# Mutating an antibody against a Streptomyces helix-turn-helix transcriptional regulator

Target regulator: MRPSASPYCPYCKLGEPERWDNETEWIRQGFLRIPDLTDRELEMFKEMTCGPSNEELGKRLGMTVRTVKFHLENMRGKLGGLSRVQTCLLAVHHRIATCPAGHV

Starting antibody Fv, numbered sequentially along each chain: VH: QVQLVQSGAEVKKPGASVKVSCKASGYTFTSYYIHWVRQAPGQGLEWMGYINPDSGGTSYHQNFKDRVTMTRDTSISTAYMELSRLRSDDTAVYYCARALTDNPRGSLMAIWGQGTTVTVSS VL: DIVMSQSPSSLSASVGDRVTITCKSSQSVLLSSLNINFLAWYQQKPGKSPKLLIYWSSMLKSGVPDRFSGSGSGTDFTLTISSLQPEDFATYYCQQSNSGYTFGQGTKLEIK

All structures and binding effects here are computed estimates, untested by experiment.

## Heavy P104V+R105M

Problem: Heavy P104 rests against target P100, while heavy R105 hydrogen-bonds to the backbone of target A97 and T98. Is binding impaired by heavy P104V+R105M?

Solution: Yes, predicted binding is severely impaired. No reliable pose emerges, so lost proline rigidity and arginine contacts are only possible causes.

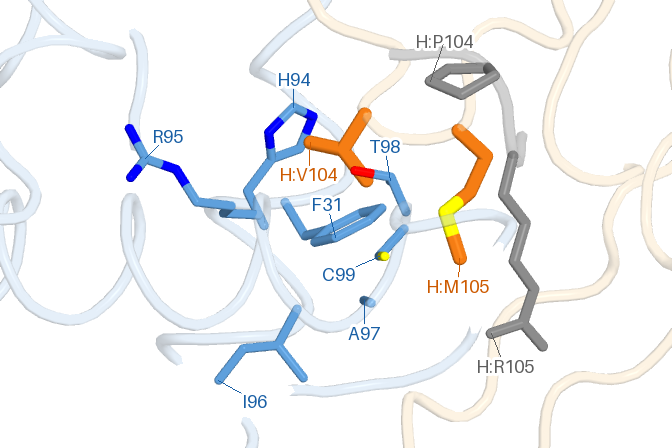
Heavy P104V+R105M is overlaid on the earlier pose near target A97 and T98, with old side chains gray, new ones orange and target residues blue. In every panel, a dashed line is a polar contact in that particular model; only those that persist from model to model count as bonds in the text.

## Heavy Y27F+Y32M+R105S

Problem: Heavy Y27 grazes target D39, heavy Y32 hydrogen-bonds to it, and heavy R105 holds target A97 and T98. Is this variant a stronger binder?

Solution: No, it is predicted to be far weaker. Its placement is uncertain, though removing hydrogen-bonding groups at two sites may be responsible.

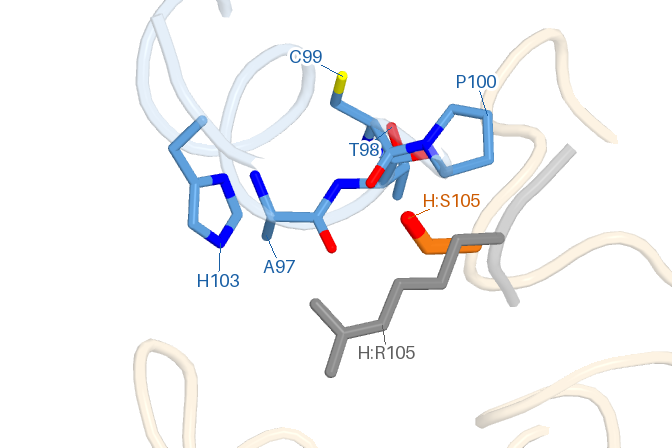
Heavy R105S is overlaid on the earlier pose near target T98.

## Heavy N103Y+R105P + light N35D

Problem: Heavy N103, heavy R105 and light N35 hydrogen-bond to target H94, A97 and R28, respectively. Should this design be considered a gain-of-binding variant?

Solution: No, predicted binding falls sharply. Without a dependable pose, contacts cannot explain why.

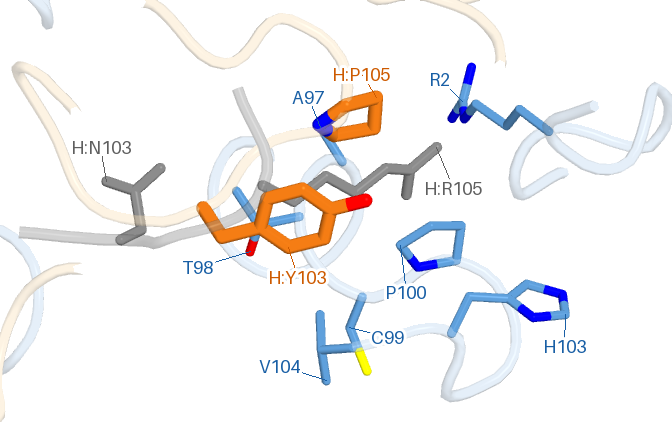
Heavy N103Y+R105P appears with target T98 and P100.

## Heavy N103Y+R105P

Problem: Besides their hydrogen bonds, both original residues pack against target T98. Is binding impaired by heavy N103Y+R105P alone?

Solution: Yes, it is predicted to suffer, though less than with light N35D included. Both replacements still touch target T98, but their positions lose the hydrogen bonds, a likely cause. Proline has no backbone NH to donate.

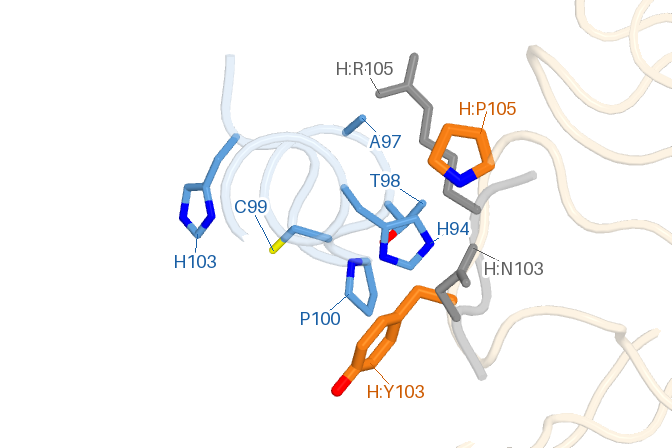
Heavy N103Y+R105P appears with target H94 and T98.

## Heavy N103S + light S57T

Problem: Heavy N103 hydrogen-bonds to target H94, while light S57 makes no lasting contact. Is this variant a stronger binder?

Solution: No, it is expected to bind about as well. Serine hydrogen-bonds to target T98 instead, plausibly an even trade, and threonine stays unengaged.

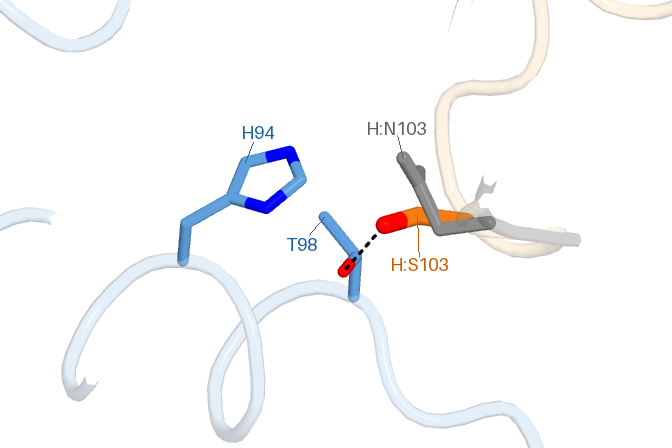
Heavy N103S is shown with target H94 and T98.

## Heavy D102E+P104W

Problem: Heavy D102 forms a salt bridge with target K46, and heavy P104 touches target P100. Should heavy D102E+P104W count as a gain of binding?

Solution: No, the predicted effect is neutral. Tryptophan keeps the contact while glutamate loses the bridge, suggesting that this bridge is dispensable.

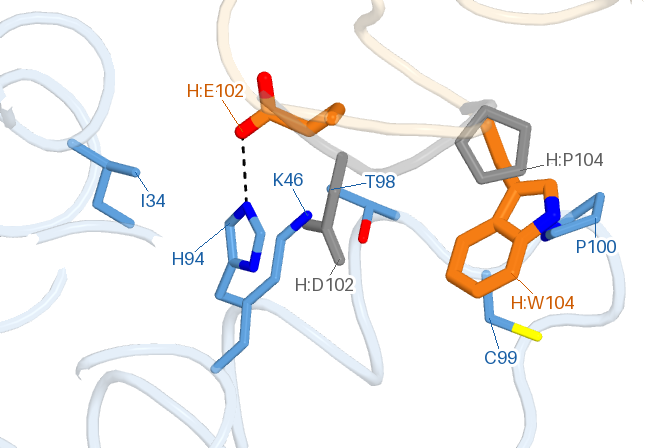
Heavy D102E+P104W appears with target K46 and P100.

## Light S33I+F38S+Y55M

Problem: Light S33 brushes target W20, light F38 meets target F31, and light Y55 contacts target L32 and P35. Is binding impaired by these mutations?

Solution: Yes, modelled binding is impaired. Isoleucine reaches target H93, but the other two positions disengage, the pose shifts, and heavy R98 loses its salt bridge. The aromatic rings probably help seat the antibody.

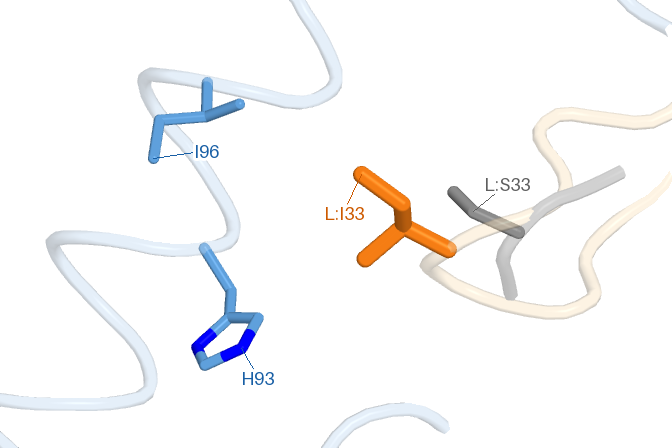
Light S33I is drawn with target H93 and I96.

## Light S33R+F38W

Problem: Light S33 scarcely reaches target W20, and light F38 leans on target F31. Is the light S33R+F38W variant a stronger binder?

Solution: Yes, it is predicted to be stronger and becomes the current lead. Arginine hydrogen-bonds to target H93, while tryptophan's larger ring spans the nonpolar target F31 and A97. Either could supply the gain.

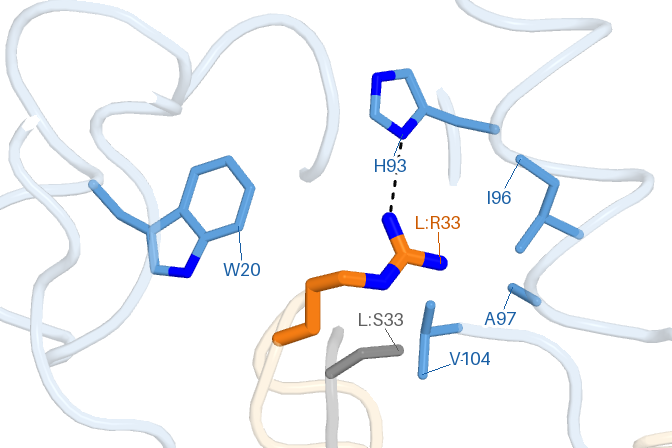
Light S33R appears with target W20 and H93.

## Heavy R98L + light W38V

Problem: Heavy R98 pairs with the oppositely charged target D39, and light W38 covers target F31 and A97. Should this design be considered a gain-of-binding variant?

Solution: No, a large loss is predicted, with no trustworthy pose. Removing a salt bridge and a broad ring together may leave too little anchorage.

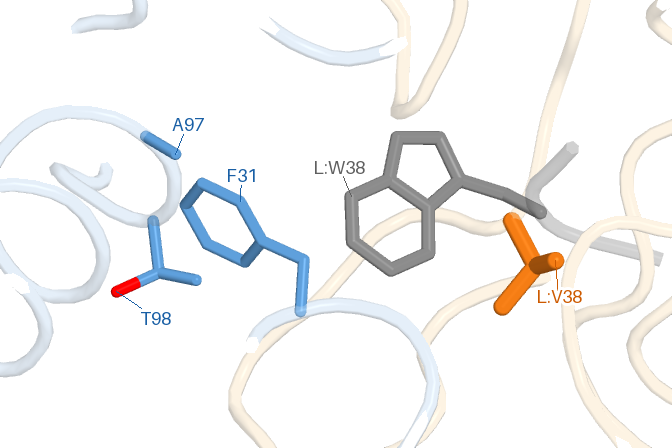
Light W38V is shown with target F31 and A97.

## Light L34F+W56I

Problem: Light L34 touches target W20 and F31, while light W56 spans target F31, L32 and P35. Is binding impaired by light L34F+W56I?

Solution: Yes, heavily, according to the prediction. Phenylalanine adds target T24, I27 and H93, but isoleucine retains only target L32. Light R33 also loses its hydrogen bond, and light W38 leaves target F31. These losses apparently outweigh the new packing.

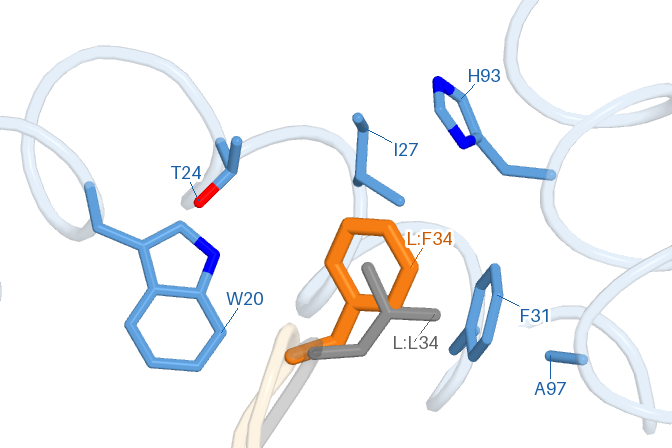
Light L34F appears with target I27, F31 and H93.

## Light R33Y+I36M

Problem: Light R33 hydrogen-bonds to target H93, and light I36 lies against target F31 and L32. Does light R33Y+I36M make a stronger binder?

Solution: No, computed binding is similar, so neither mutation is kept. Tyrosine retains the bond and adds target L14 and V104, while methionine matches isoleucine's contacts. Why the extra packing brings no gain is unclear.

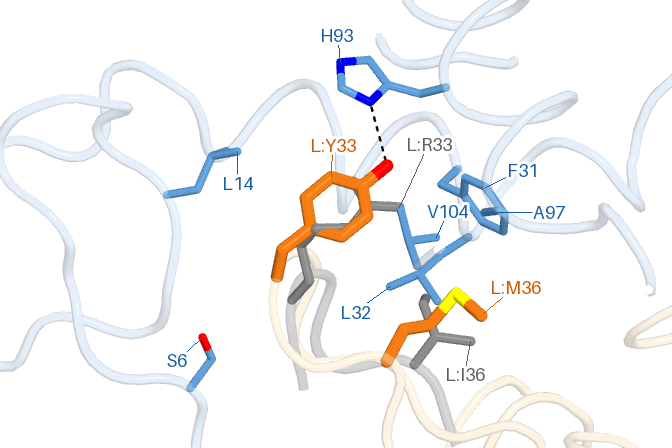
Light R33Y+I36M is drawn with target L14, F31 and H93.

## Light L30Y+N35D+W38V

Problem: Light L30 has no stable contact, light N35's backbone bonds to target R28, and light W38 covers target F31 and A97. Should this combination count as a gain of binding?

Solution: No, it is predicted to lose binding. Aspartate adds a salt bridge to target R28, but tyrosine and valine are unengaged and the pose moves. Losing the ring is a plausible cause, since every design without one there fares worse.

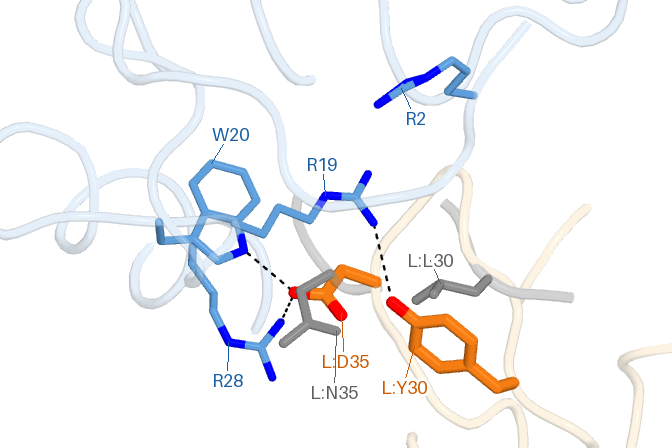
Light L30Y+N35D appears with target W20 and R28.

## Heavy T101F+N103S + light L34W

Problem: Heavy T101 touches target I34, P35 and L42; heavy N103, target H94 and T98; and light L34, target W20 and F31. Is binding impaired by these mutations?

Solution: Yes, predicted binding declines. Phenylalanine gains target H94 as serine leaves it. Tryptophan reaches target H93, which loses its bond to light R33, as in the light L34F design. Bulky rings here may crowd that bond out.

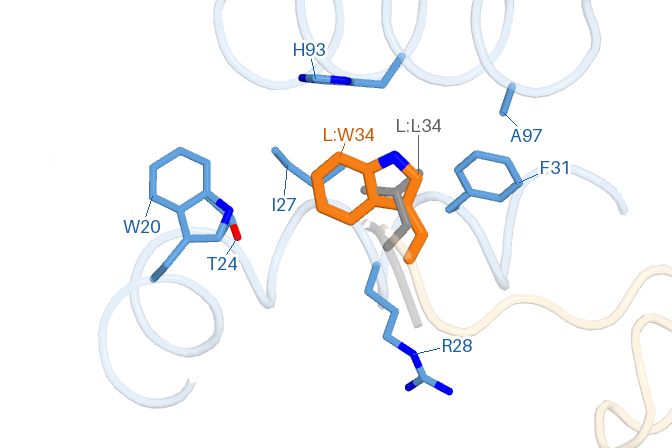
Light L34W is shown with target I27, F31 and H93.

## Light S32Q+N35W+Y55F

Problem: Light S32 skims target A5, light N35 bonds to target R28, and light Y55 bonds to target L32's backbone. Is this variant a stronger binder?

Solution: No, it is modelled to bind about equally. Glutamine stays peripheral, tryptophan adds packing around target P17, and phenylalanine keeps target P35 but lacks the hydrogen-bonding hydroxyl. Gains and losses may cancel.

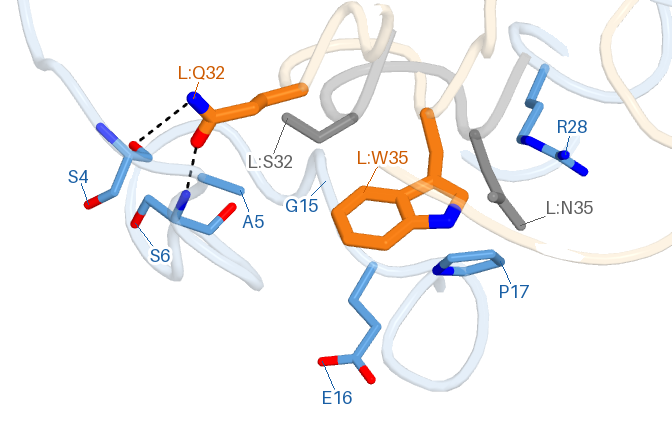
Light S32Q+N35W appears with target A5, P17 and R28.

## Heavy N103R + light R33Y

Problem: Heavy N103 rests on target H94 and T98, and light R33 bonds to target H93. Should this design be considered a gain-of-binding variant?

Solution: Yes, it gains predicted binding and becomes the current lead. Arginine hydrogen-bonds to target T98 and the backbone of target R95. Tyrosine keeps target H93 and adds target L14 and V104. Because light R33Y+I36M is neutral, arginine's reach may matter, though neither mutation is tested alone.

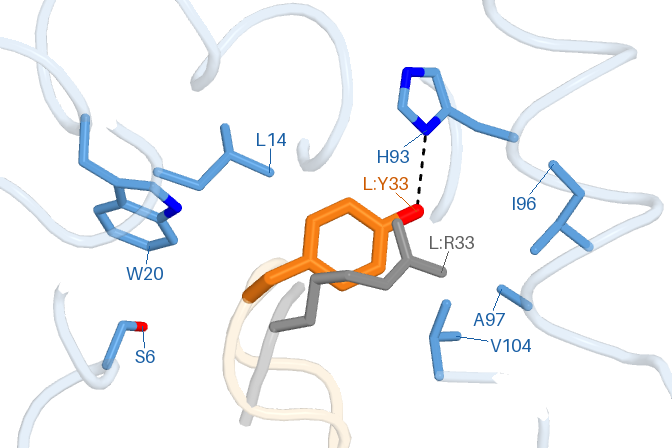
Light R33Y is drawn with target L14, H93 and V104.

## Heavy D102G + light L30W

Problem: Heavy D102 bridges to target K46, while light L30 grazes target S4. Is binding impaired by these mutations?

Solution: No, predicted binding is preserved, and the current lead stands. The salt bridge disappears, but tryptophan meets target A5 and heavy T101's backbone bonds to target K46, perhaps compensating.

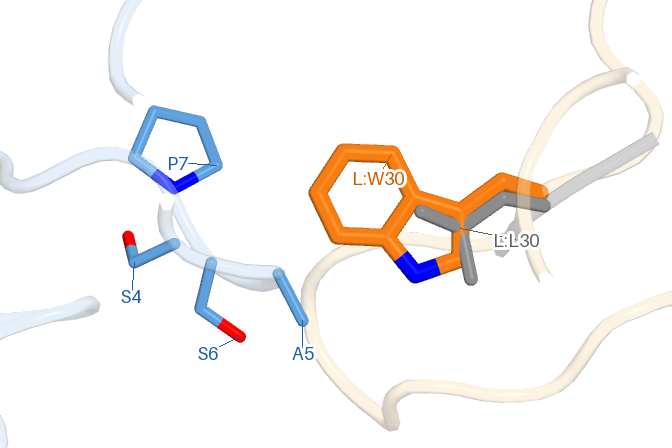
Light L30W appears with target S4 and A5.

## Heavy A110I + light N35D+N37D

Problem: Of these residues, only light N35 consistently contacts the target, through a backbone bond to target R28. Is this variant a stronger binder?

Solution: Yes, it is computed to be stronger and becomes the current lead. Light D35 keeps that bond and adds a salt bridge to target R28. Charge pairing may help, but both earlier designs with this mutation fare poorly, so context probably matters. The other two mutations make no lasting contact but could shape their loops.

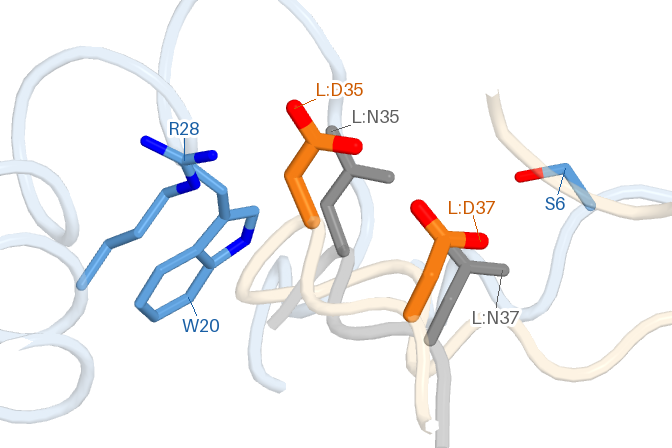
Light N35D+N37D is shown with target W20 and R28.

## Heavy R103Y+R105H + light Y33S

Problem: Both heavy arginines hydrogen-bond to target T98, and light Y33 holds target L14 and H93. Should this combination count as a gain of binding?

Solution: No, predicted binding drops steeply. The new rings still touch target T98, but serine disengages. All three positions lose their hydrogen bonds, the likely reason.

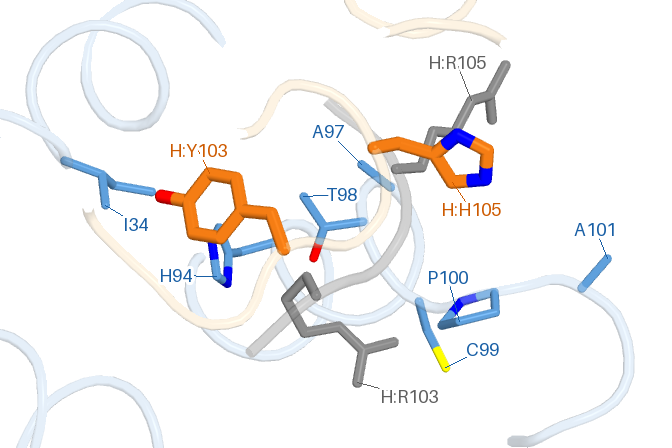
Heavy R103Y+R105H appears with target H94 and T98.

## What this target wants

The best design carries heavy N103R+A110I and light S33Y+N35D+N37D+F38W, and is predicted to bind far better than the start.

Final sequence: VH: QVQLVQSGAEVKKPGASVKVSCKASGYTFTSYYIHWVRQAPGQGLEWMGYINPDSGGTSYHQNFKDRVTMTRDTSISTAYMELSRLRSDDTAVYYCARALTDRPRGSLMIIWGQGTTVTVSS VL: DIVMSQSPSSLSASVGDRVTITCKSSQSVLLSYLDIDWLAWYQQKPGKSPKLLIYWSSMLKSGVPDRFSGSGSGTDFTLTISSLQPEDFATYYCQQSNSGYTFGQGTKLEIK

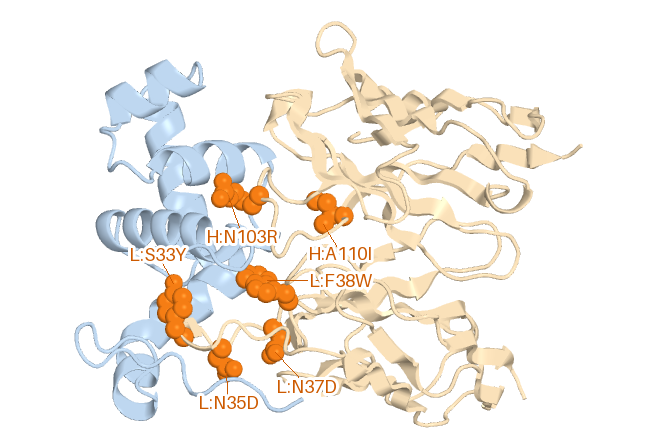
The final complex shows the target in pale blue, the antibody in pale orange and mutated side chains as orange spheres.

The predictions favor aromatic rings at light 38, 55 and 56 over the nonpolar patch of target F31, L32 and P35. Around it, they favor tyrosine at light 33 for target H93, arginines at heavy 103 and 105 around target T98, and heavy Y32 and R98 facing target D39. Aspartate at light 35 complements target R28 in a suitable background, whereas the heavy D102 salt bridge appears optional.

Although drawn from combined mutations, the predictions argue against shrinking light 38 or 56, placing bulky rings at light 34, or replacing heavy R105.